# Side-chain swaps in a minibinder against an Hsp90 activator homologue

The target is the Activator of Hsp90 ATPase homologue 1/2-like C-terminal domain-containing protein.

Target sequence: MAIPTGTIKQKIKFNCTPKQIYEAFMDSKKHSKFTDTESVLDPKVGGKFVCGDGYMKGKTIELIPNKKIVQTWIADQDNWPKKHFSEISLNFKEINDGTELEFTHVGVPEVCVKDIEKGWHDYYWDPLKEYFDKINKKKKSTKR

Starting minibinder sequence: NSMSIEELLRAAQREFREAAKEGGKPALRKAFRDFLRDNDDDLTDEERLEIGDIFEEIAEELEQ

Predicted complex (target, then binder):
């Protein structure tokens, strides 16, 4: 029987290039650094990943360099059904003062949606903003 | 590197299994995090993937 699921859609702007945020997700050491967790990731279509100290795993199903990442995604938490796959899609668009991420997460168990939605901000988007503000302040940080 | 990759992989296997037996998944995740951080200078990207595979195998055993 299918379980009830929901969709998360988020739009976030970062002080970075599309290449920088693409690599932050697809490079194991960069991913580990900005999340302050350990992550291992094979950066190819069909490649597996284990992220967040093992809380999250999945496989990469589509890559468009610097533009798009699509992955299956499983959380290792009590209210996530065993073997239930969700899917994340990250689309990066260059904008005047950085990059806009269009993030979609489909197939999230309904009971998890609120926690997962907040978790993306707490563990990914806010730390990524800090990460890029630090590495790009010397190069592109202008407020005028 | 004072330890061969084969020795490192055997250590990961042993440490992760011991952690899983003693404290379940929370302990296993801590062991995974600590192992990767403690050995960061000694591991290539490919070796990190092997450590990830060891973690997943043991995590799946705990679910059974």
């Amino acid at each position: 029987m299918a379980i009830p699921t929901g969709t998360i859609k988020q739009k976030i702007k970062f002080n970075c290039t599309p290449k920088q945020i693409y690599e932050a997700f697809m490079d194991s050491k960069k991913h580990s650094k900005f999340t302050d967790t350990e992550s291992v990731l094979d950066p190819k279509v069909g490649g597996k990943f284990v992220c967040g100290d093992g809380y999250m795993k999945g496989k990469t199903i589509e890559l468009i360099p610097n533009k798009k990442i699509v992955q299956t995604w499983i959380a290792d938490q009590d209210n996530w059904p065993k073997k239930h796959f969700s899917e994340i899609s990250l689309n990066f668009k260059e904008i005047n003062d950085g990059t806009e991420l269009e993030f979609t997460h489909v197939g999230v168990p309904e009971v998890c949606v609120k926690d997962i939605e907040k978790g993306w901000h707490d563990y990914y988007w806010d730390p990524l903003k800090e990460y890029f503000d630090k590495i790009n302040k010397k190069k592109k940080s202008t407020k005028r | 590197n004072s330890m061969s990759i084969e020795e490192l992989l055997r250590a990961a296997q042993r440490e992760f299994r011991e952690a899983a037996k003693e404290g379940g998944k929370p302990a296993l995740r801590k062991a995974f995090r600590d192992f990767l951080r403690d050995n960061d200078d000694d591991l290539t990207d490919e070796e990190r993937l092997e450590i990830g595979d060891i973690f997943e195998e043991i995590a799946e055993e705990l679910e059974q």

All structures and binding effects here are computed predictions, so experiments might show something different.

## 1. Mutant R48K

The first parent is the starting design. Its Arg48, in helix 3, forms a salt bridge with target Glu38 and a hydrogen bond to the backbone of target Ser39. With R48K, the binder is predicted to end up binding far worse.

The lysine makes neither interaction, lying instead against target Val40 and near the like charge of target Lys29. Binder Arg29, Phe32 and Arg37 also lose contacts. Lysine keeps the charge, but probably cannot replace the reach and multiple hydrogen-bond donors of arginine's guanidinium group. The parent is retained.

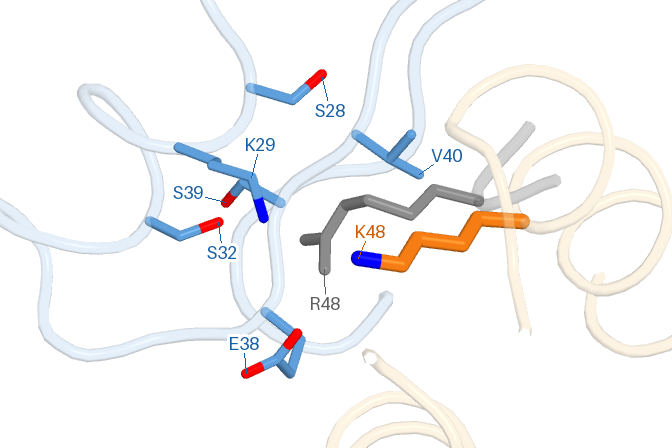
R48K, with the old side chain in gray, the new one in orange, and target residues including Lys29, Glu38, Ser39 and Val40 in blue. Dashes in these pictures mark polar contacts in a single prediction; some don't hold up in repeat predictions, and the text doesn't count them.

## 2. Mutant E63D

Binder Glu63, at the end of helix 3, sits close to another negative charge, target Asp76. Predicted binding after E63D is better than that of the parent.

The aspartate is still near Asp76, but it now rests against target Lys82 and forms a salt bridge with it. This pairing likely explains the gain, even though Lys82 also comes near the positive charge of binder Lys25. The mutant becomes the parent.

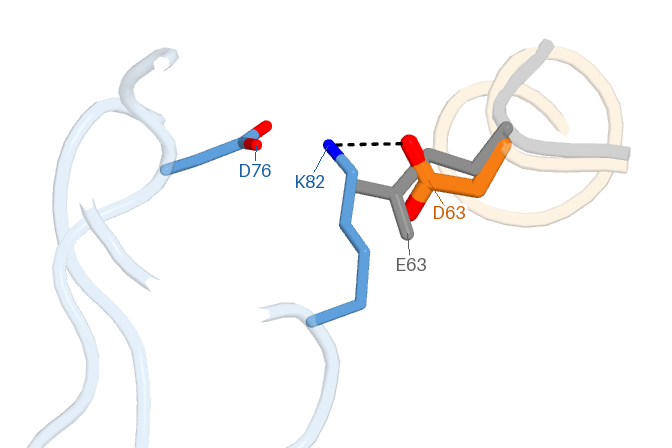
E63D with target Asp76 and Lys82.

## 3. Mutant K25Q

Binder Lys25, in helix 2, lies against target Asp76 and forms a salt bridge with it. The predicted effect of K25Q on affinity is strongly detrimental.

Glutamine only grazes Asp76, and a new contact between binder Phe32 and target Gly54 does not compensate. A neutral amide cannot form a salt bridge, and the positive charge may matter especially here because binder Asp63 is also close to that target aspartate. Lys25 stays.

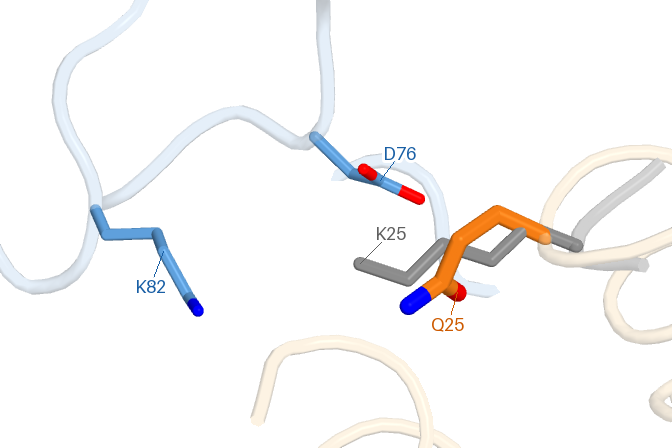
K25Q with target Asp76 and Lys82.

## 4. Mutant A59D

Binder Ala59, in helix 3, has no lasting contact with the target. The A59D swap is modelled as neutral for binding.

The aspartate gains a salt bridge with target Lys57 but approaches the like charge of target Asp76. Meanwhile, binder Glu60 loses its own bridge to Lys57, and binder Lys25 no longer packs against Asp76. One ion pair seems simply to replace another, and the swap is not kept.

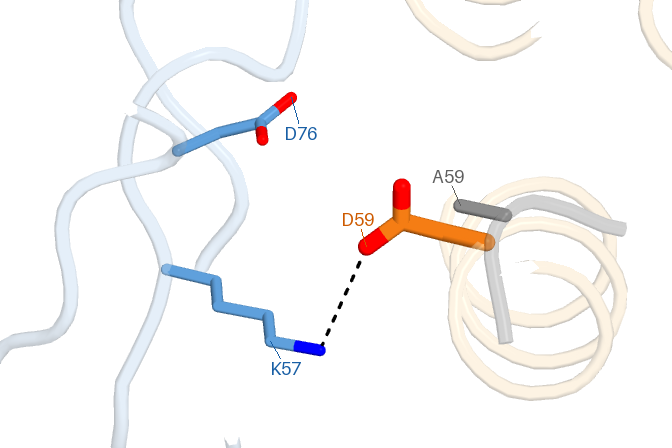
A59D with target Lys57 and Asp76.

## 5. Mutant R48K on the E63D parent

In this parent, binder Arg48 still bonds to target Glu38 and the Ser39 backbone, and it also leans on target Val40. Relative to the parent, R48K is predicted to bind far worse.

Of these contacts, lysine keeps only the one with Val40. Binder Phe32 and Phe55 lose their packing against target Val40 and Val50, respectively. New contacts elsewhere, including a salt bridge from binder Arg33 to target Asp36, do not make up the difference. Losing arginine's polar interactions is again the likely cause, and the parent stands.

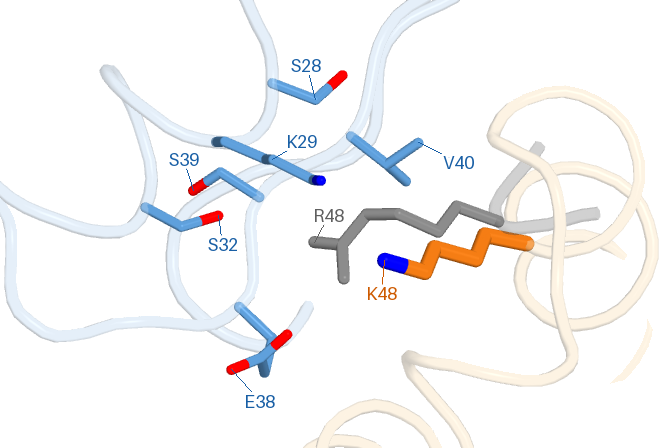
R48K with target residues including Glu38, Ser39 and Val40.

## 6. Mutant F32L

The ring of binder Phe32 extends from helix 2 to target Val40, Val50 and Asp53. Set against the parent, the F32L mutant is a weaker predicted binder of the target.

Leucine makes only glancing contact with target Val50, Asp53 and Gly54, and binder Arg48 loses its packing against Val40. Hydrophobic character alone appears insufficient: a broad, flat ring can cover surface that a smaller, branched side chain cannot. Phe32 is retained.

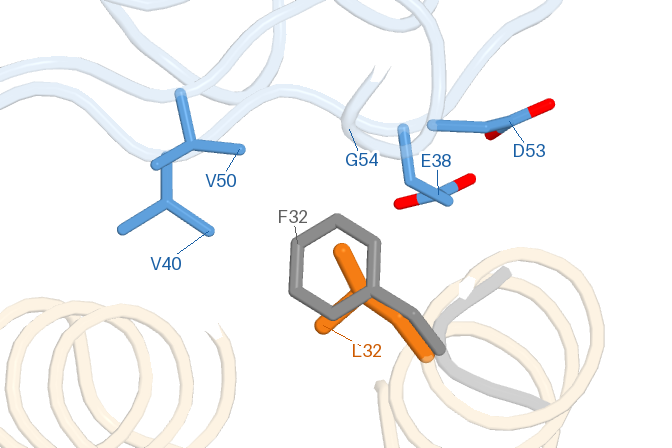
F32L with target residues including Val40, Val50, Asp53 and Gly54.

## 7. Mutant E60D

Binder Glu60, in helix 3, forms a salt bridge with target Lys57. As for E60D, the binder is expected to bind about as well as before.

Aspartate is one methylene group shorter, yet it preserves the bridge. The long, flexible target lysine can presumably adjust to either acid. The parent keeps Glu60.

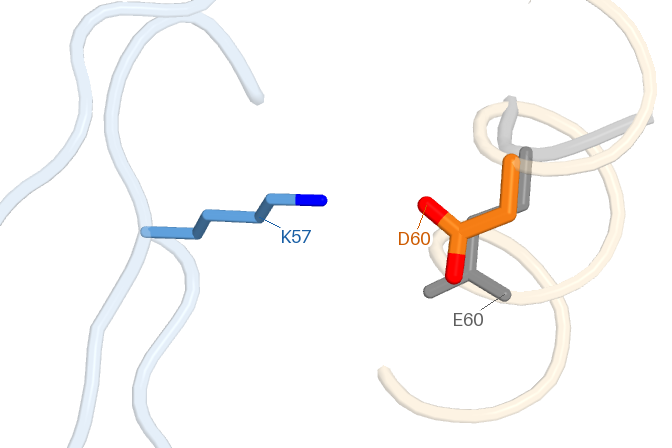
E60D with target Lys57.

## 8. Mutant F55M

Binder Phe55, in helix 3, lies over target Val50 and Gly54. Computed binding after F55M is worse than that of the parent.

Methionine merely brushes target Val50, Asp53 and Gly54, and binder Arg37 loses its hydrogen bond to the backbone of target Asp36. Glycine leaves its backbone accessible, and a rigid ring probably covers such a surface better than a slender, flexible chain. The swap is discarded.

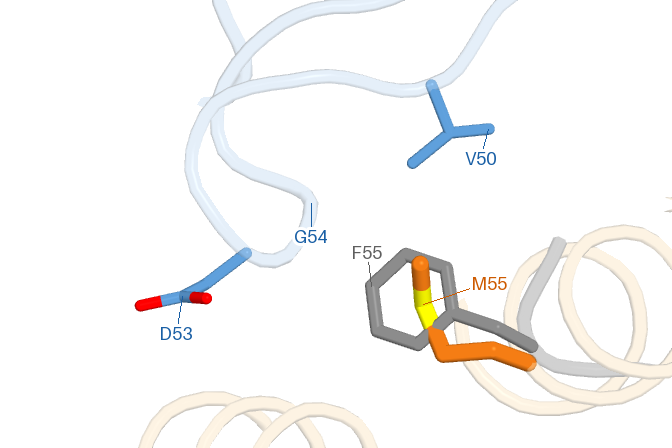
F55M with target Val50, Asp53 and Gly54.

## 9. Mutant E56L

Binder Glu56, in helix 3, rests against target Val50 and Lys57 in this parent. Essentially no effect on affinity is expected from E56L.

Leucine touches the same two residues. Elsewhere, binder Phe32 loses contact with target Val40, binder Arg48 loses its hydrogen bond to target Ser39, and binder Glu60 loses its bridge to target Lys57. Any benefit from a more nonpolar contact may be offset by these losses. The parent is unchanged.

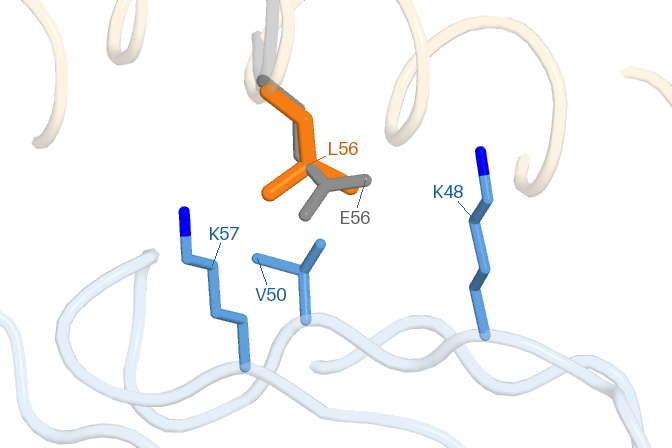
E56L with target Lys48, Val50 and Lys57.

## 10. Mutant I51V+G52I

Two neighbours in binder helix 3 change together. Ile51 has no persistent target contact, while Gly52 only skims target Val40 and Val50. The I51V+G52I change is predicted to help binding.

Val51 likewise makes no lasting contact, but Ile52 settles against target Val40, Phe49 and Val50, all in strands. There are losses too: binder Phe32 leaves Val40, binder Arg37 loses its backbone hydrogen bond to target Asp36, and binder Arg48 gives up its bridge to target Glu38 and approaches target Lys29.

Burying hydrophobic surface under Ile52 plausibly outweighs these costs, although neither swap is tested alone and the credit belongs to the pair. Both join E63D in the new parent.

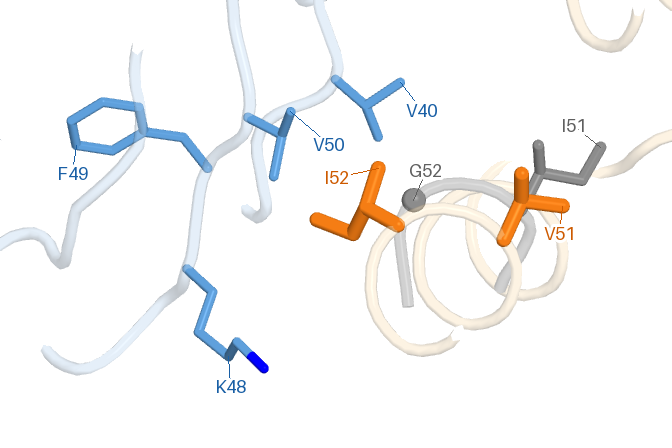
I51V+G52I with target Val40, Lys48, Phe49 and Val50.

## 11. Mutant R37K

Binder Arg37, in helix 2, forms salt bridges with Asp36 and Glu38 in a target loop and also packs against Glu38. Relative to the parent, R37K is predicted to bind about the same.

Lysine keeps the packing but neither bridge. The contacts do not explain why this costs so little, though salt bridges exposed to water often contribute only modestly. Arg37 remains.

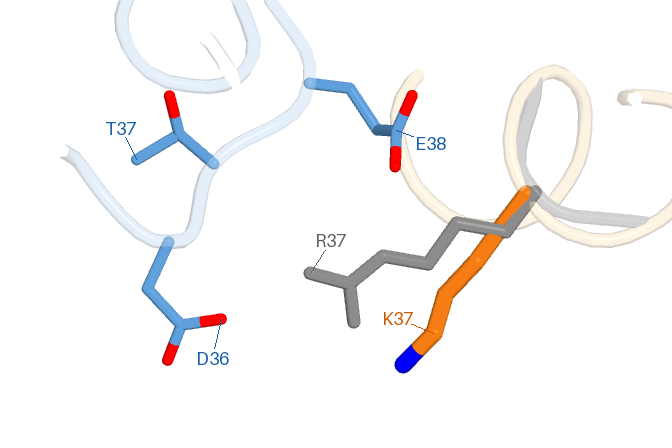
R37K with target Asp36, Thr37 and Glu38.

## 12. Mutant D63S

Binder Asp63 now touches target Lys82 without forming a salt bridge. The D63S mutant, set against the parent, is modelled as an equivalent binder.

Ser63 engages Lys82 through a backbone hydrogen bond. Both aspartate and serine contact this lysine, whereas the original glutamate does not, suggesting that a short polar residue matters more here than a negative charge. Asp63 is carried forward.

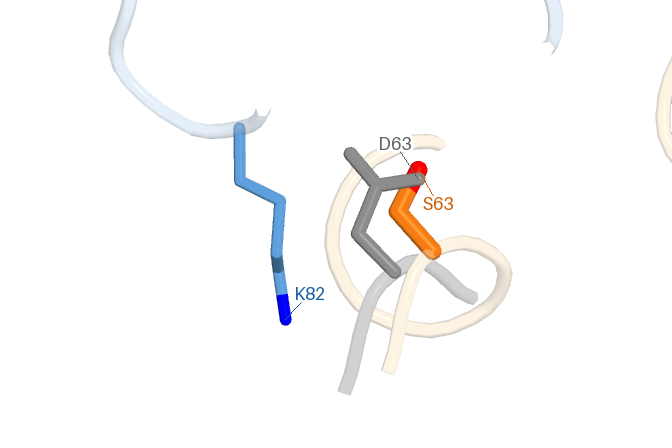
D63S with target Lys82.

## 13. Mutant R48K on the I51V+G52I+E63D parent

Binder Arg48 now lies against target Val40 and near target Lys29, with no bond to target Glu38 or Ser39. With R48K, the binder ends up with about the same predicted binding as before.

Lysine reproduces both remaining contacts. This fits the earlier results at this position: arginine seems to be valuable when its guanidinium group is bonded to the target, and replaceable when it is not. The swap is not adopted.

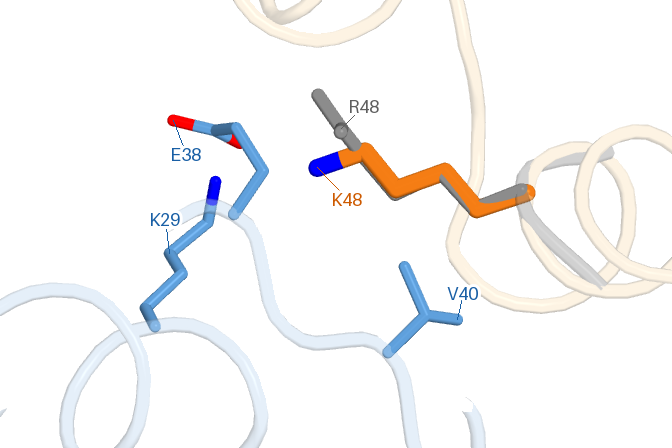
R48K with target Lys29, Glu38 and Val40.

## 14. Mutant A27E

Binder Ala27, in helix 2, makes no consistent contact with the target. Predicted binding after A27E is on par with that of the parent.

The glutamate finds no target partner either, so its added charge is probably too remote to matter. Ala27 stays.

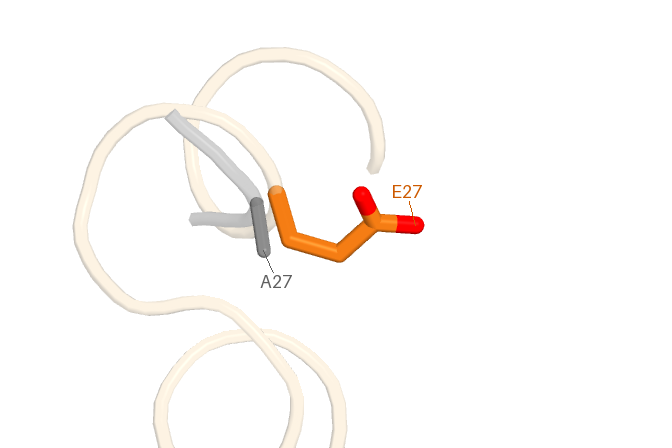
A27E, with no target residue close enough to be drawn.

## 15. Mutant Q64E

Gln64, the binder's last residue, lies beyond helix 3 and has no stable target contact. Q64E has no appreciable predicted effect on affinity.

Glu64 also stays free of the target, which likely explains why exchanging an amide for an acid makes little difference. The parent keeps Gln64.

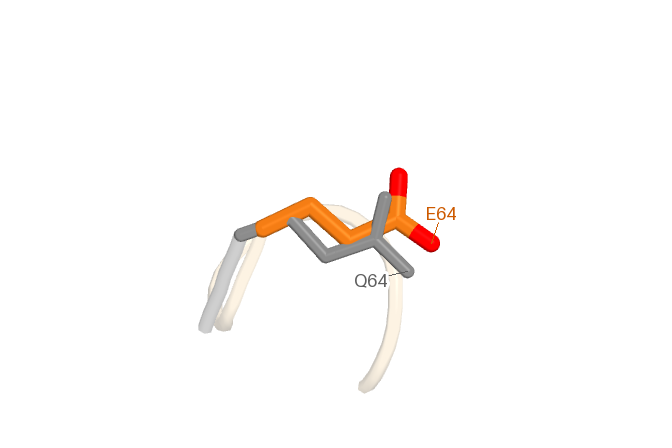
Q64E, with no target residue near enough to be shown.

## 16. Mutant E56L on the I51V+G52I+E63D parent

Here binder Glu56 forms a salt bridge with target Lys48 and touches target Val50. The E56L swap is predicted to help binding.

Leucine nestles among target Lys48, Val50 and Lys57, where the hydrocarbon stems of the lysines can offer nonpolar surface. Binder Arg29 gains packing against target Asp76, while binder Lys25 loses its salt bridge to that residue. The same swap is neutral before I51V+G52I, so Leu56 may be extending a hydrophobic patch with Ile52, one helical turn away. The swap is kept.

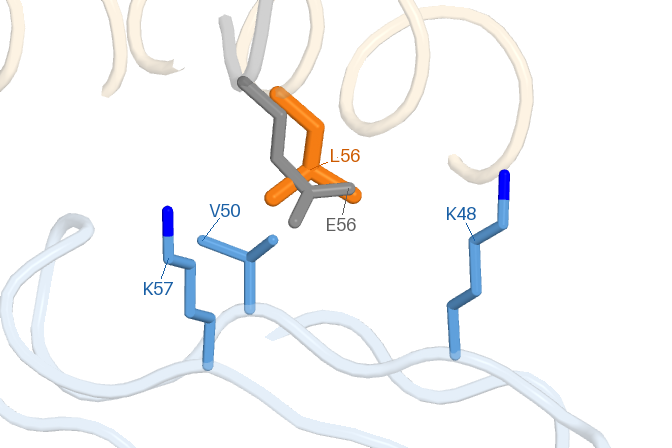
E56L with target Lys48, Val50 and Lys57.

## The final design

The best design overall is I51V+G52I+E56L+E63D. It is predicted to bind far better than the starting design, and its interface is modelled with confidence.

Final sequence: NSMSIEELLRAAQREFREAAKEGGKPALRKAFRDFLRDNDDDLTDEERLEVIDIFLEIAEELDQ

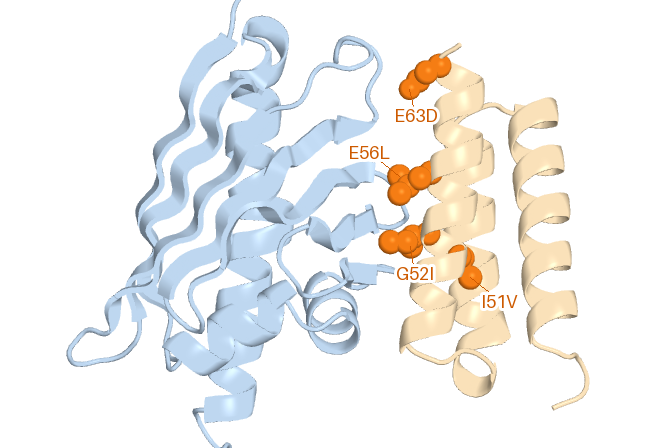
The final complex, with the target in pale blue, the binder in pale orange, and side chains that differ from the start as orange spheres.

## What this target wants from a binder

The predictions favor a hydrophobic centre over target Val40, Phe49, Val50 and Gly54. Binder positions 32 and 55 do better with phenylalanine than with leucine and methionine, respectively. Beside them, the favored arrangement has bulky aliphatic side chains: Ile52, tested only together with Val51, and Leu56, which helps once that pair is present.

Around this centre, the models favor positive side chains facing the target's acidic residues. Binder Lys25 and Arg29 meet target Asp76, while binder Arg33 and Arg37 meet target Glu38, although Arg29 and Arg33 are never swapped. A short polar residue at binder position 63 suits target Lys82. The swaps tried at binder positions 27, 37, 59, 60 and 64 make little predicted difference.

The predictions argue against removing either aromatic ring, neutralizing Lys25, or replacing binder Arg48 with lysine while it bonds to target Glu38 and Ser39. They also favor retesting a swap after its neighbours change, since both R48K and E56L fare differently in different parents.